A single phenylalanine, exposed on a helix, stands out on the surface studied here. The target is a BolA family transcriptional regulator from Pseudomonadota, and the binder is a minibinder of 79 residues. No laboratory measurement stands behind anything below: the structures are computed, and each effect is called from a structure prediction model's own confidence in the interface.

Target sequence: MMDQDVIKNAIIAAVPDAEVTILDPMNDGVHLQCVVIAPSLEQYSRVERQKLVNNSIKQYFDSGELHALGIKIKTK

Starting binder sequence: EDEWDVYFKVGSEERARRRLRTIISVLEAFGGEGVENLTIYNEGSKYHFMIEVTPEAAAELLKAIAKLEAEEEEEEEEQ

Predicted starting complex, target first:
């Protein structure tokens, strides 16, 4: 089961101004949702924002610790 | 615009086809409106899916993917 703080910290390492909330609606630790609030992402397109966040946690998809991630990005 | 993006990747064409079928089923369940965009790309010998979905469709899609994964694991153990 994946520690949500690990995912949160990995995203913040890639996007230092991010405020990250992790949700586990299935309570299974591998199909998660997250809300990322980061003003710095305003400079990127929607797809680029998603890729940047997904790439920050790529290793967990590679290891099988994470199976799917729903992402909502806000730039406030 | 209150949409979510659901991301996952799979390592075979067969598994990718199963995910695509599941996405179509979710779209049909929401009357053709729950999926706003679908991007599939091949990178690192894997099929990457990024799907723009409404919040309700995101929940259903994650459930459907989890169910499909469980079925695939059972199939591999039996074969």
């Amino acid at each position: 089961m994946m520690d949500q703080d690990v995912i949160k910290n990995a995203i913040i390492a890639a996007v230092p101004d991010a405020e990250v909330t992790i949700l586990d609606p299935m309570n299974d630790g591998v199909h998660l949702q997250c809300v990322v609030i980061a003003p710095s992402l305003e400079q990127y397109s929607r797809v680029e924002r998603q890729k940047l966040v997904n790439n920050s946690i790529k290793q967990y998809f590679d290891s099988g610790e994470l199976h799917a991630l729903g992402i909502k990005i806000k730039t406030k | 615009e209150d949409e979510w993006d659901v991301y996952f990747k799979v390592g075979s064409e067969e598994r990718a086809r199963r995910r695509l079928r599941t996405i179509i089923s979710v779209l049909e369940a929401f009357g053709g409106e729950g999926v706003e965009n679908l991007t599939i790309y091949n990178e690192g010998s894997k099929y990457h899916f990024m799907i723009e979905v409404t919040p309700e469709a995101a929940a259903e899609l994650l459930k459907a993917i989890a169910k499909l994964e469980a079925e695939e694991e059972e199939e591999e153990e039996e074969q």

The phenylalanine is the target's F61, with acidic D62 beside it and Q50, N54 and K58 on neighbouring helical turns. Next to this helical face lie two target strands, one running from H31 to V35 and the other from A68 to K72. In the starting model, the binder's strand 1 lines up with the second of these, sharing backbone hydrogen bonds with L69 and I71. Each problem below compares a variant with the working design, meaning the best design so far.

### Trial 1: Y7K/F8I

Problem. Binder residues 7 and 8 are neighbours on strand 1. Would the Y7K/F8I variant be a stronger or a weaker candidate for binding the target?

Solution. Weaker, it seems, by a plain margin in the prediction, so the starting design remains the working design. There, Y7 lies against the target's N54 and F61 and shares a backbone hydrogen bond with L69, while F8 rests on A68. The model finds no reliable placement for the variant. Swapping an aromatic side chain for a charged one beside F61 may contribute, but the two mutations are not separated.

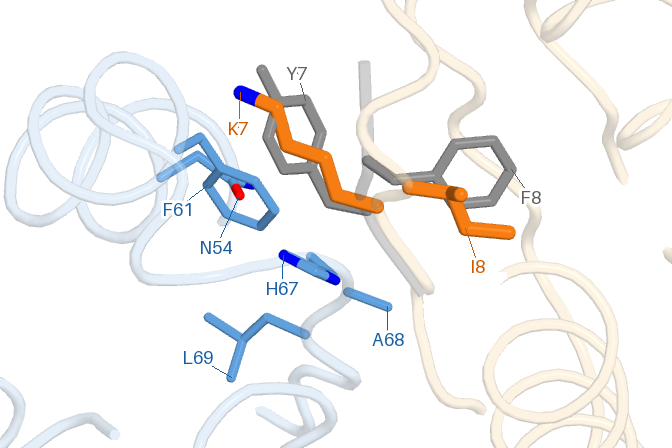
Y7K/F8I near the target's N54, F61, H67, A68 and L69, with old side chains gray, new ones orange and target residues blue. Each close-up shows one of several predicted models, with close polar atoms joined by dashes; only those that persist from model to model count as bonds in the text.

### Trial 2: Y7W/A66G

Problem. Y7 is on the binder's strand 1 and A66 on its helix 2. Could Y7W/A66G weaken the interaction with the target?

Solution. Yes, it likely weakens it, and the predicted drop is large. The working design stays as it was. Its Y7 contacts the target's N54 and F61, and its A66 sits against M26 and H31. With both residues changed, the predicted complex is too uncertain for new contacts to be read. Glycine offers less nonpolar surface than alanine, and tryptophan is bulkier than tyrosine; either could matter, and this trial cannot say which.

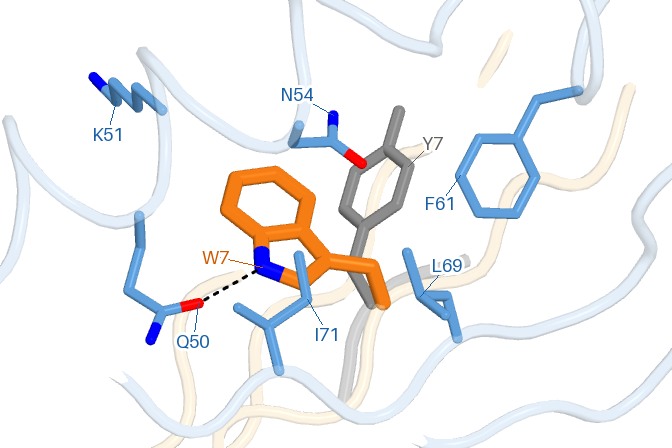
Y7W near the target's Q50, K51, N54, F61, L69 and I71.

### Trial 3: E14R/M50N

Problem. Binder residue 14 is on helix 1 and residue 50 on strand 3. Comment on whether E14R/M50N favours or disfavours binding to the target.

Solution. It favours binding, according to the prediction, and both mutations carry forward into the working design. Residue 14 has no steady contact with the target before or after. M50 lies on the target's Q50 and K51, whereas N50 only just reaches N54. The contacts therefore shrink while the prediction improves, and they do not explain the gain. One possibility is that polar asparagine suits this polar patch better than methionine does.

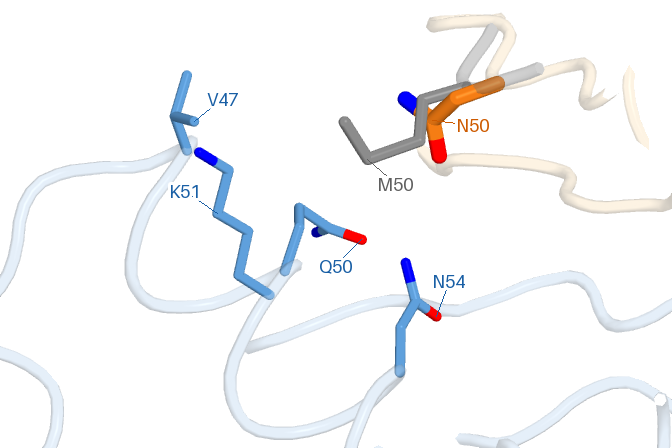
M50N near the target's V47, Q50, K51 and N54.

### Trial 4: A58V

Problem. Binder residue 58 is on helix 2. Suppose A58V were introduced into the binder. What would happen to its binding?

Solution. It would likely improve, by a plain margin in the prediction, and V58 joins the working design. Alanine makes only a marginal contact with the target's Q33, and so does valine. The listed contacts hardly change, so the reason stays open; valine's larger nonpolar surface may help a little at this edge.

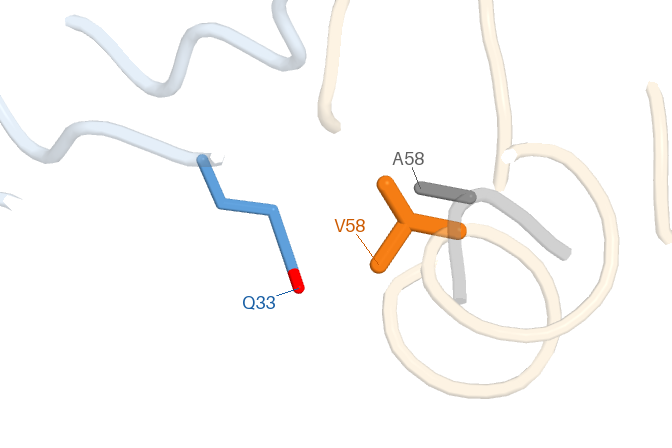
A58V near the target's Q33.

### Trial 5: D2Y/W4I

Problem. D2 is in the loop at the start of the binder, and W4 is on strand 1. Would the D2Y/W4I variant be a stronger or a weaker candidate for binding the target?

Solution. Weaker, it seems, and by a large predicted margin; neither mutation is kept. In the working design W4 covers the target's Q33, C34, V35, G70, I71 and K72, while D2 only grazes K72. The variant has no dependable predicted pose. Isoleucine is smaller than tryptophan and not aromatic, which may leave much of that surface uncovered, though D2Y changes at the same time.

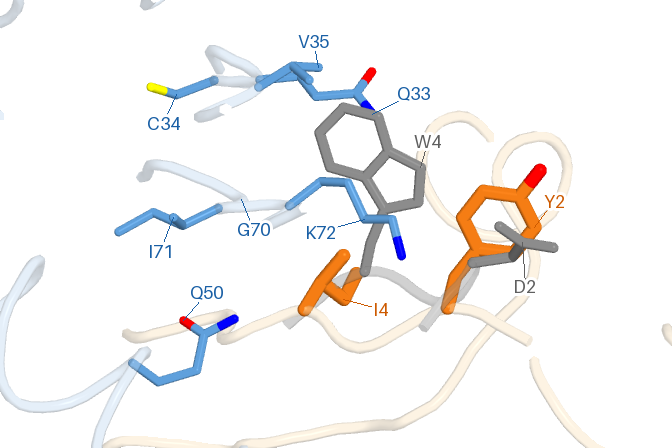
D2Y/W4I near the target's Q33, C34, V35, Q50, G70, I71 and K72.

### Trial 6: W4M

Problem. Here W4 changes alone. Could W4M weaken the interaction with the target?

Solution. Yes, it likely weakens it, again with a large predicted drop, and W4 stays. Methionine still lies on the target's Q33, G70, I71 and K72, but it gives up C34 and V35. A new hydrogen bond from the backbone of binder E1 to K72 does not make up the difference. The likely reason is size: methionine is nonpolar but lacks tryptophan's broad aromatic surface.

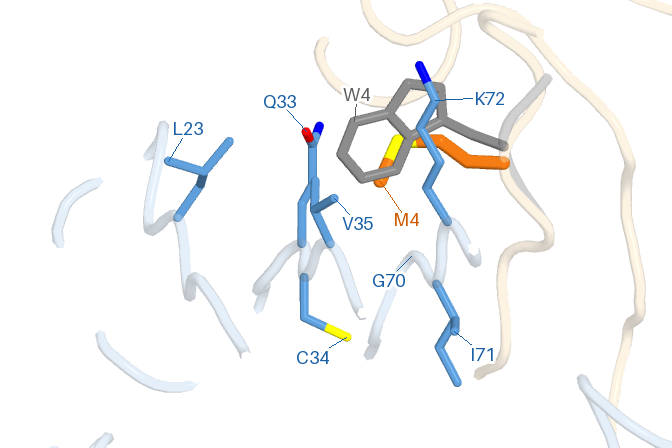
W4M near the target's L23, Q33, C34, V35, G70, I71 and K72.

### Trial 7: K9R/V58P

Problem. K9 is on the binder's strand 1, and V58, gained earlier, is on helix 2. Comment on whether K9R/V58P favours or disfavours binding to the target.

Solution. It disfavours binding, with a large predicted loss, so K9 and V58 both remain. K9 lies against the target's F61 and forms a salt bridge with D62; V58 makes slight contact with Q33. The model cannot place the variant with confidence. Arginine keeps the positive charge, while proline often disturbs helices, so V58P is the likelier culprit, but the pair is never split.

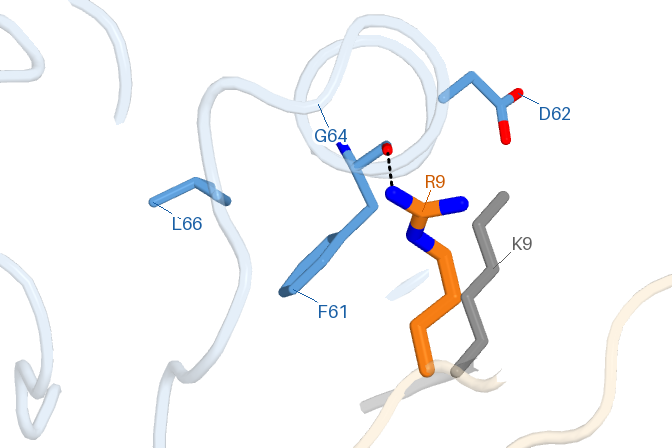
K9R near the target's F61, D62, G64 and L66.

### Trial 8: E3L/W4L

Problem. E3 is in the opening loop, next to W4 on strand 1. Suppose E3L/W4L were introduced into the binder. What would happen to its binding?

Solution. It would probably weaken, and by a large margin; the working design is unchanged. Leucine at 4 reaches only the target's I71 and K72, losing Q33, C34, V35 and G70. At 3, glancing contacts with R46, I71 and K72 disappear. Elsewhere, D2 gains a salt bridge with K72 and V6 touches G70, while A66 loses M26. Leucine's smaller side chain fits the lost coverage at 4, although E3L may share the blame.

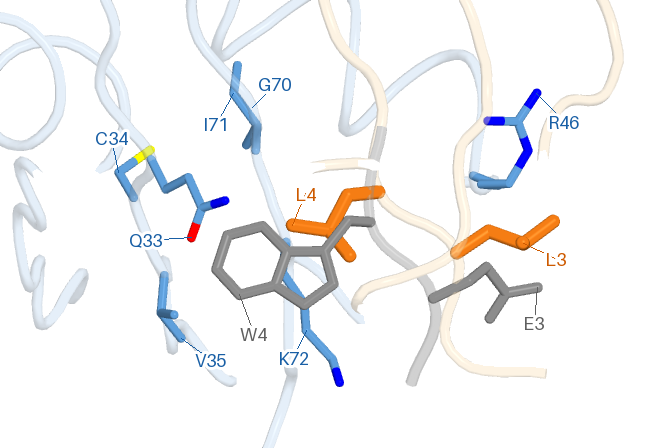
E3L/W4L near the target's Q33, C34, V35, R46, G70, I71 and K72.

### Trial 9: W4Y/L62Y

Problem. W4 is on strand 1 and L62 on helix 2 of the binder. Would the W4Y/L62Y variant be a stronger or a weaker candidate for binding the target?

Solution. Weaker, it seems, by a large predicted margin, and both original residues stay. Y4 keeps the target's Q33, G70, I71 and K72 but loses C34 and V35. Y62 gains a great deal: where L62 touches Q33 and A68, tyrosine also reaches P25, M26, H31 and L32 and hydrogen-bonds to the backbone of L32 and G70. Meanwhile A66 and E69 lose their packing against H31. Tyrosine is aromatic but smaller than tryptophan, which may be why it falls short at 4; the effect of L62Y alone is unknown.

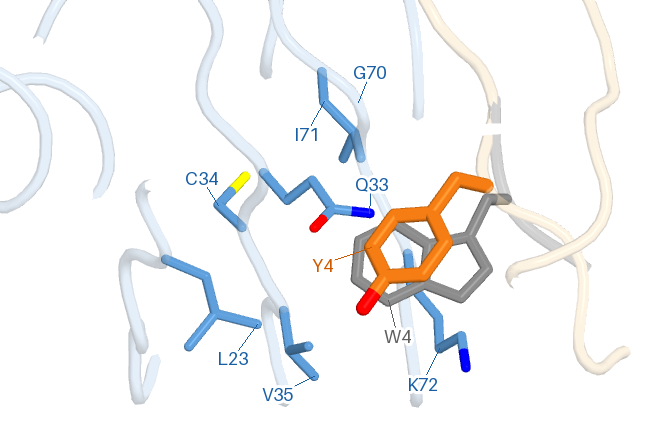
W4Y near the target's L23, Q33, C34, V35, G70, I71 and K72.

### Trial 10: V35I

Problem. This V35 belongs to a binder loop and is not the target's V35. Could V35I weaken the interaction with the target?

Solution. Unlikely; it should stay similar, and with no predicted gain the mutation is not kept. Neither valine nor isoleucine has a steady contact with the target. The model does add a salt bridge from binder E3 to R46 and a hydrogen bond from D5 to Q50, yet the prediction barely moves. A small change between two nonpolar side chains, away from the interface, plausibly has little to act on.

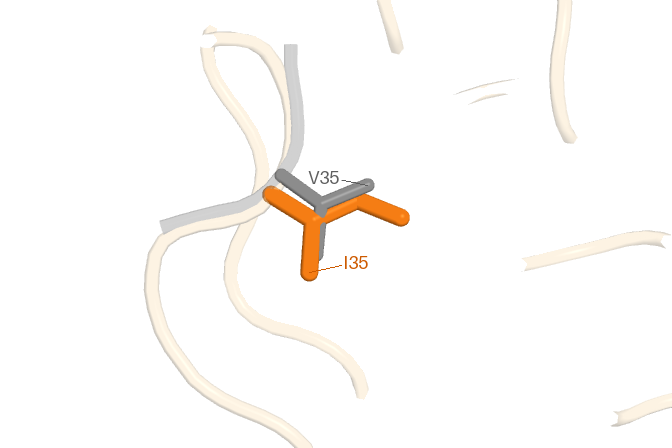
V35I in the binder loop, with no target residue close enough to be drawn.

### Trial 11: Y7W/E52D

Problem. Y7 is on the binder's strand 1 and E52 on strand 3. Comment on whether Y7W/E52D favours or disfavours binding to the target.

Solution. It disfavours binding, with a large predicted loss, and neither mutation is kept. The contacts suggest otherwise. W7 retains the backbone bond to the target's L69 and the packing on F61, and it adds Q50, K51, N54 and I71, with a hydrogen bond to Q50. D52 keeps E52's salt bridge with R46, and D2 and E3 gain salt bridges with K72 and R46. More contacts accompany a worse prediction, and the contact list does not say why.

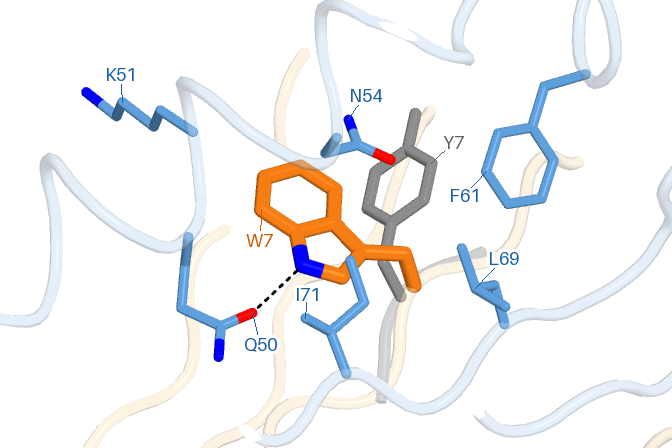
Y7W near the target's Q50, K51, N54, F61, L69 and I71.

### Trial 12: F8W

Problem. F8 is on the binder's strand 1, between Y7 and K9. Suppose F8W were introduced into the binder. What would happen to its binding?

Solution. It would probably weaken, and the predicted drop is large, so F8 remains. Both side chains rest on the target's A68. E43 gains a salt bridge with K58, while E69 no longer packs against H31. These shifts look too small to account for the result. Tryptophan's extra bulk may simply be hard to accommodate here.

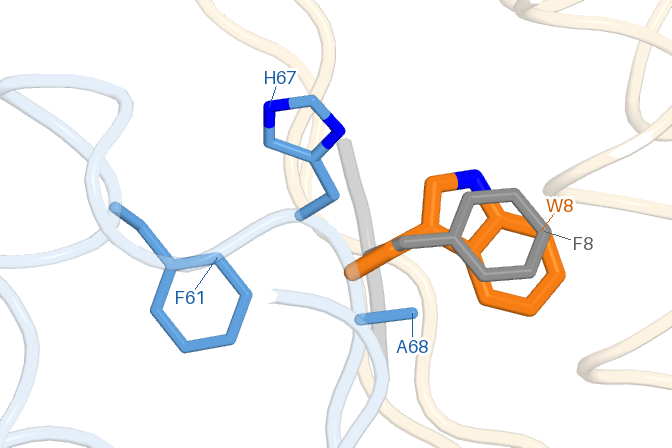
F8W near the target's F61, H67 and A68.

### Trial 13: E3K/E69D

Problem. E3 is in the binder's opening loop and E69 near the end of helix 2. Would the E3K/E69D variant be a stronger or a weaker candidate for binding the target?

Solution. Neither; it seems equivalent in the prediction, and the working design keeps both glutamates. Residue 3 skims the target's R46, I71 and K72 in either form. E69 hydrogen-bonds to and packs on H31 and H67, whereas shorter D69 keeps only H31. New contacts appear too, a salt bridge from D2 to K72 and packing of K63 on M26. Aspartate preserves the negative charge, which may be why so little is lost.

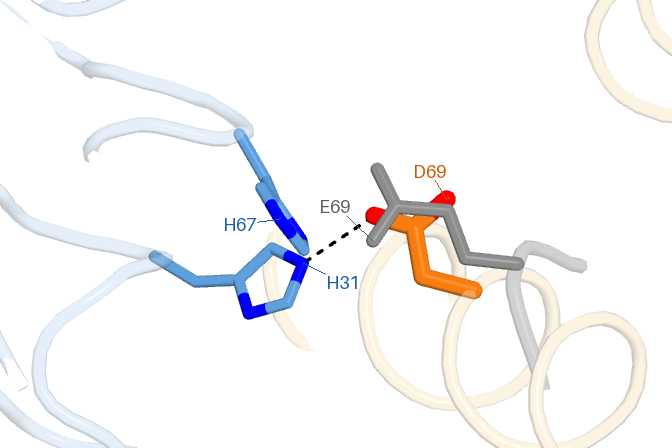
E69D near the target's H31 and H67.

### Trial 14: W4Q/Y7I

Problem. Both residues are on the binder's strand 1. Could W4Q/Y7I weaken the interaction with the target?

Solution. Yes, it likely weakens it, by a large predicted margin, and W4 and Y7 stay. W4 spans the target's Q33 to V35 and G70 to K72; Y7 sits on F61 and pairs through its backbone with L69. No trustworthy arrangement is predicted for the variant. Polar glutamine is a poor stand-in for a large aromatic side chain, which probably matters, but the part played by Y7I cannot be told from this pair.

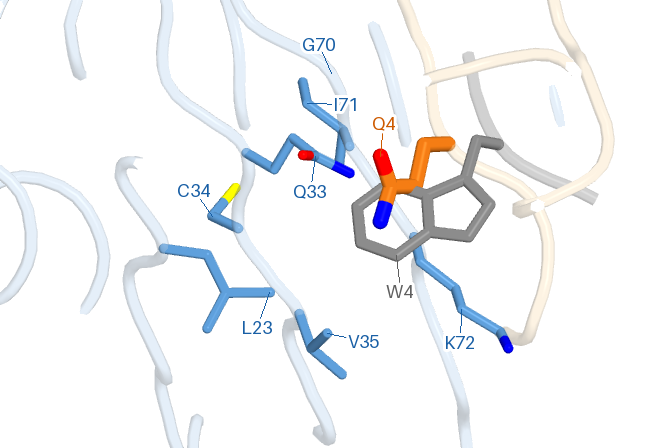
W4Q, laid onto the earlier design's pose, near the target's L23, Q33, C34, V35, G70, I71 and K72.

### Trial 15: Y7D

Problem. Y7 now changes alone. Comment on whether Y7D favours or disfavours binding to the target.

Solution. It disfavours binding, with a large predicted loss, and Y7 is retained. Tyrosine's packing on the target's F61 and its backbone bond to L69 can no longer be relied on, because the model does not settle on a pose. A negatively charged side chain is probably a poor partner for the nonpolar ring of F61.

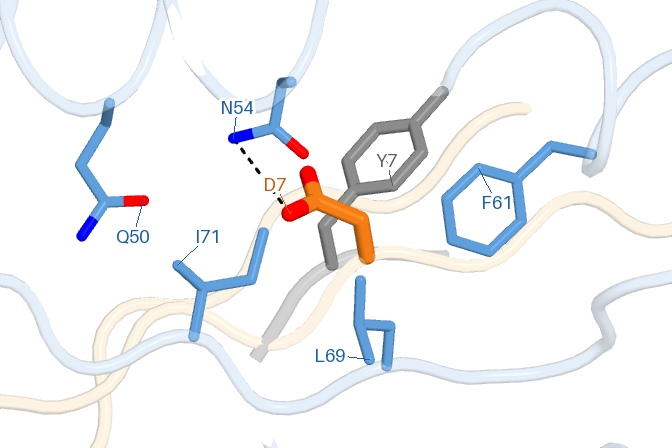
Y7D near the target's Q50, N54, F61, L69 and I71.

### Trial 16: Y7V/K9Q

Problem. Residues 7 and 9 are both on the binder's strand 1. Suppose Y7V/K9Q were introduced into the binder. What would happen to its binding?

Solution. It would likely improve, by a plain predicted margin, and both mutations enter the working design. V7 packs on the target's F61, adds N54 and keeps the backbone bond to L69. Q9 still lies on F61 and replaces K9's salt bridge to D62 with a hydrogen bond. Backbone hydrogen bonds from E1 and D2 to K72 appear, as does one from N50 to N54. Compact, nonpolar valine may suit F61 well, but the two mutations share the credit.

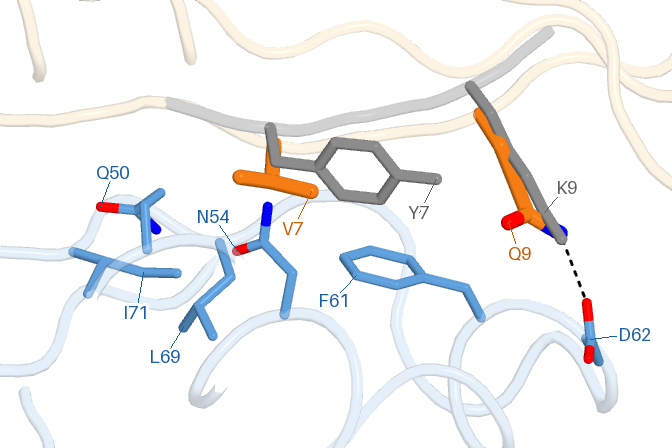
Y7V/K9Q near the target's Q50, N54, F61, D62, L69 and I71.

### Trial 17: G34E/E69Q

Problem. G34 is in a binder loop and E69 on helix 2. Would the G34E/E69Q variant be a stronger or a weaker candidate for binding the target?

Solution. Weaker, it seems, by a plain predicted margin; neither mutation is kept. Residue 34 has no steady contact with the target in either form. Q69 keeps a hydrogen bond to H31 and packing on H67, but loses the hydrogen bond to H67 and the packing on H31. Losing the negative charge beside two histidines may hurt, though G34E is not yet ruled out.

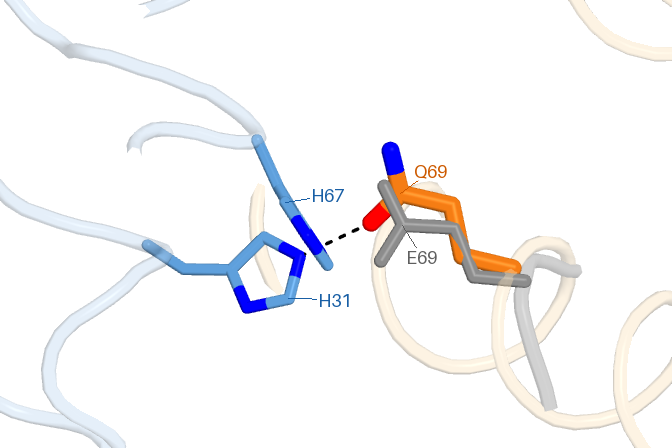
E69Q near the target's H31 and H67.

### Trial 18: E69Q

Problem. The same helix 2 mutation now stands alone. Could E69Q weaken the interaction with the target?

Solution. Yes, it likely weakens it, again by a plain margin, so E69Q is enough by itself to lower the prediction. E69 stays. Q69 bonds to the target's H31 and to the backbone of H67, and packs on H67 only. The backbone bonds from E1 and D2 to K72 vanish, along with V58's packing on Q33. Glutamine is nearly glutamate's size but neutral, so charge is the likely difference.

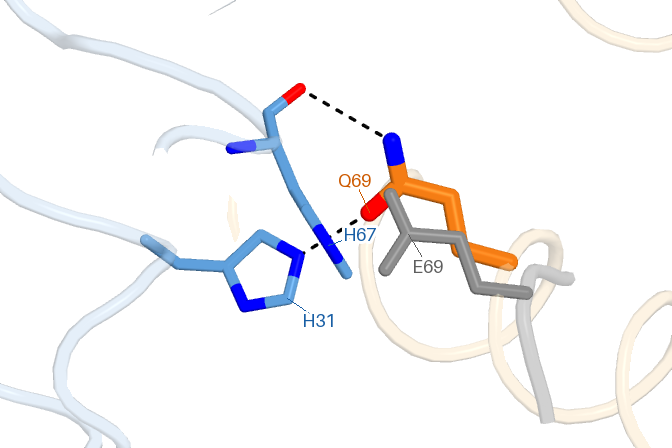
E69Q, made alone, near the target's H31 and H67.

### Trial 19: V6N

Problem. V6 is on the binder's strand 1, between D5 and V7. Comment on whether V6N favours or disfavours binding to the target.

Solution. It disfavours binding, with a large predicted loss, and V6 stays. Valine only brushes the target's L69 and G70, so lost contact alone hardly explains the size of the drop. The variant's pose is not predicted with confidence. Polar asparagine may be unwelcome where valine sits.

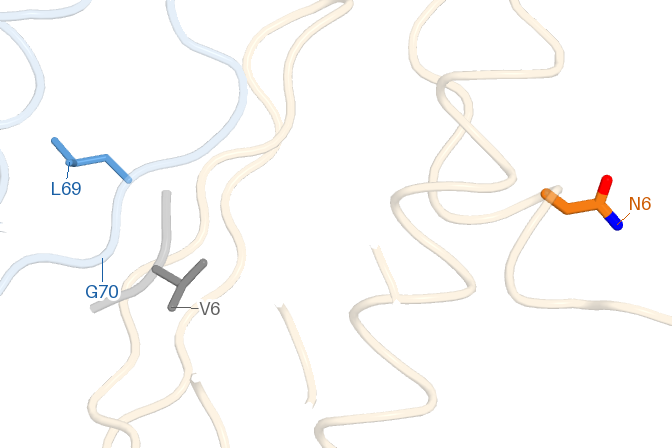
V6N, laid onto the earlier design's pose, near the target's L69 and G70.

### The final design

The best design overall is the one reached in trial 16. It carries Y7V, K9Q, E14R, M50N and A58V, and is predicted to be a far better candidate than the starting binder.

Final binder sequence: EDEWDVVFQVGSERRARRRLRTIISVLEAFGGEGVENLTIYNEGSKYHFNIEVTPEAVAELLKAIAKLEAEEEEEEEEQ

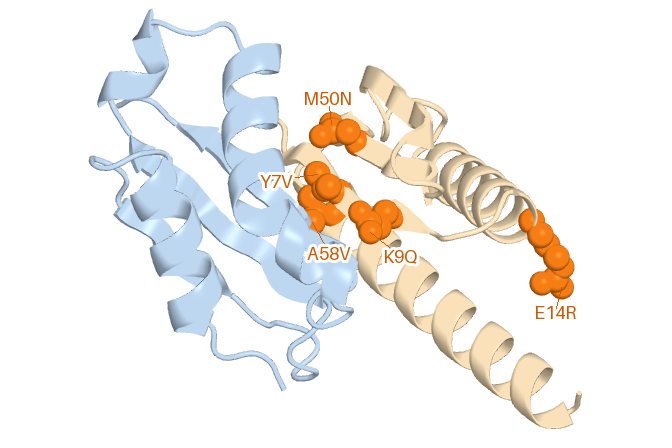
The whole final complex, target pale blue and binder pale orange, with the side chains that differ from the start as orange spheres.

### What this target wants from a binder

The predictions favor a broad aromatic side chain at binder position 4, over the target's Q33 to V35 and G70 to K72. Tryptophan is the only residue there that holds up: methionine fails alone, and isoleucine, leucine, tyrosine and glutamine fail in company.

At position 7, facing F61, they favor compact, nonpolar valine, though its gain came with K9Q. Aspartate fails alone; lysine, tryptophan and isoleucine appear only in losing pairs. At position 9, glutamine can serve beside F61 and D62. Position 8 favors phenylalanine over tryptophan against A68, and position 6 favors valine over asparagine.

On helix 2, position 69 wants a negative charge near H31 and H67: glutamine lowers the prediction, while aspartate, tested with E3K, roughly holds it. Valine at 58 helps and proline there is suspect. Asparagine at 50 belongs to an improved pair, its own share unknown.

The thing to avoid is judging by contact count. Several variants gain contacts here and are still predicted to bind worse.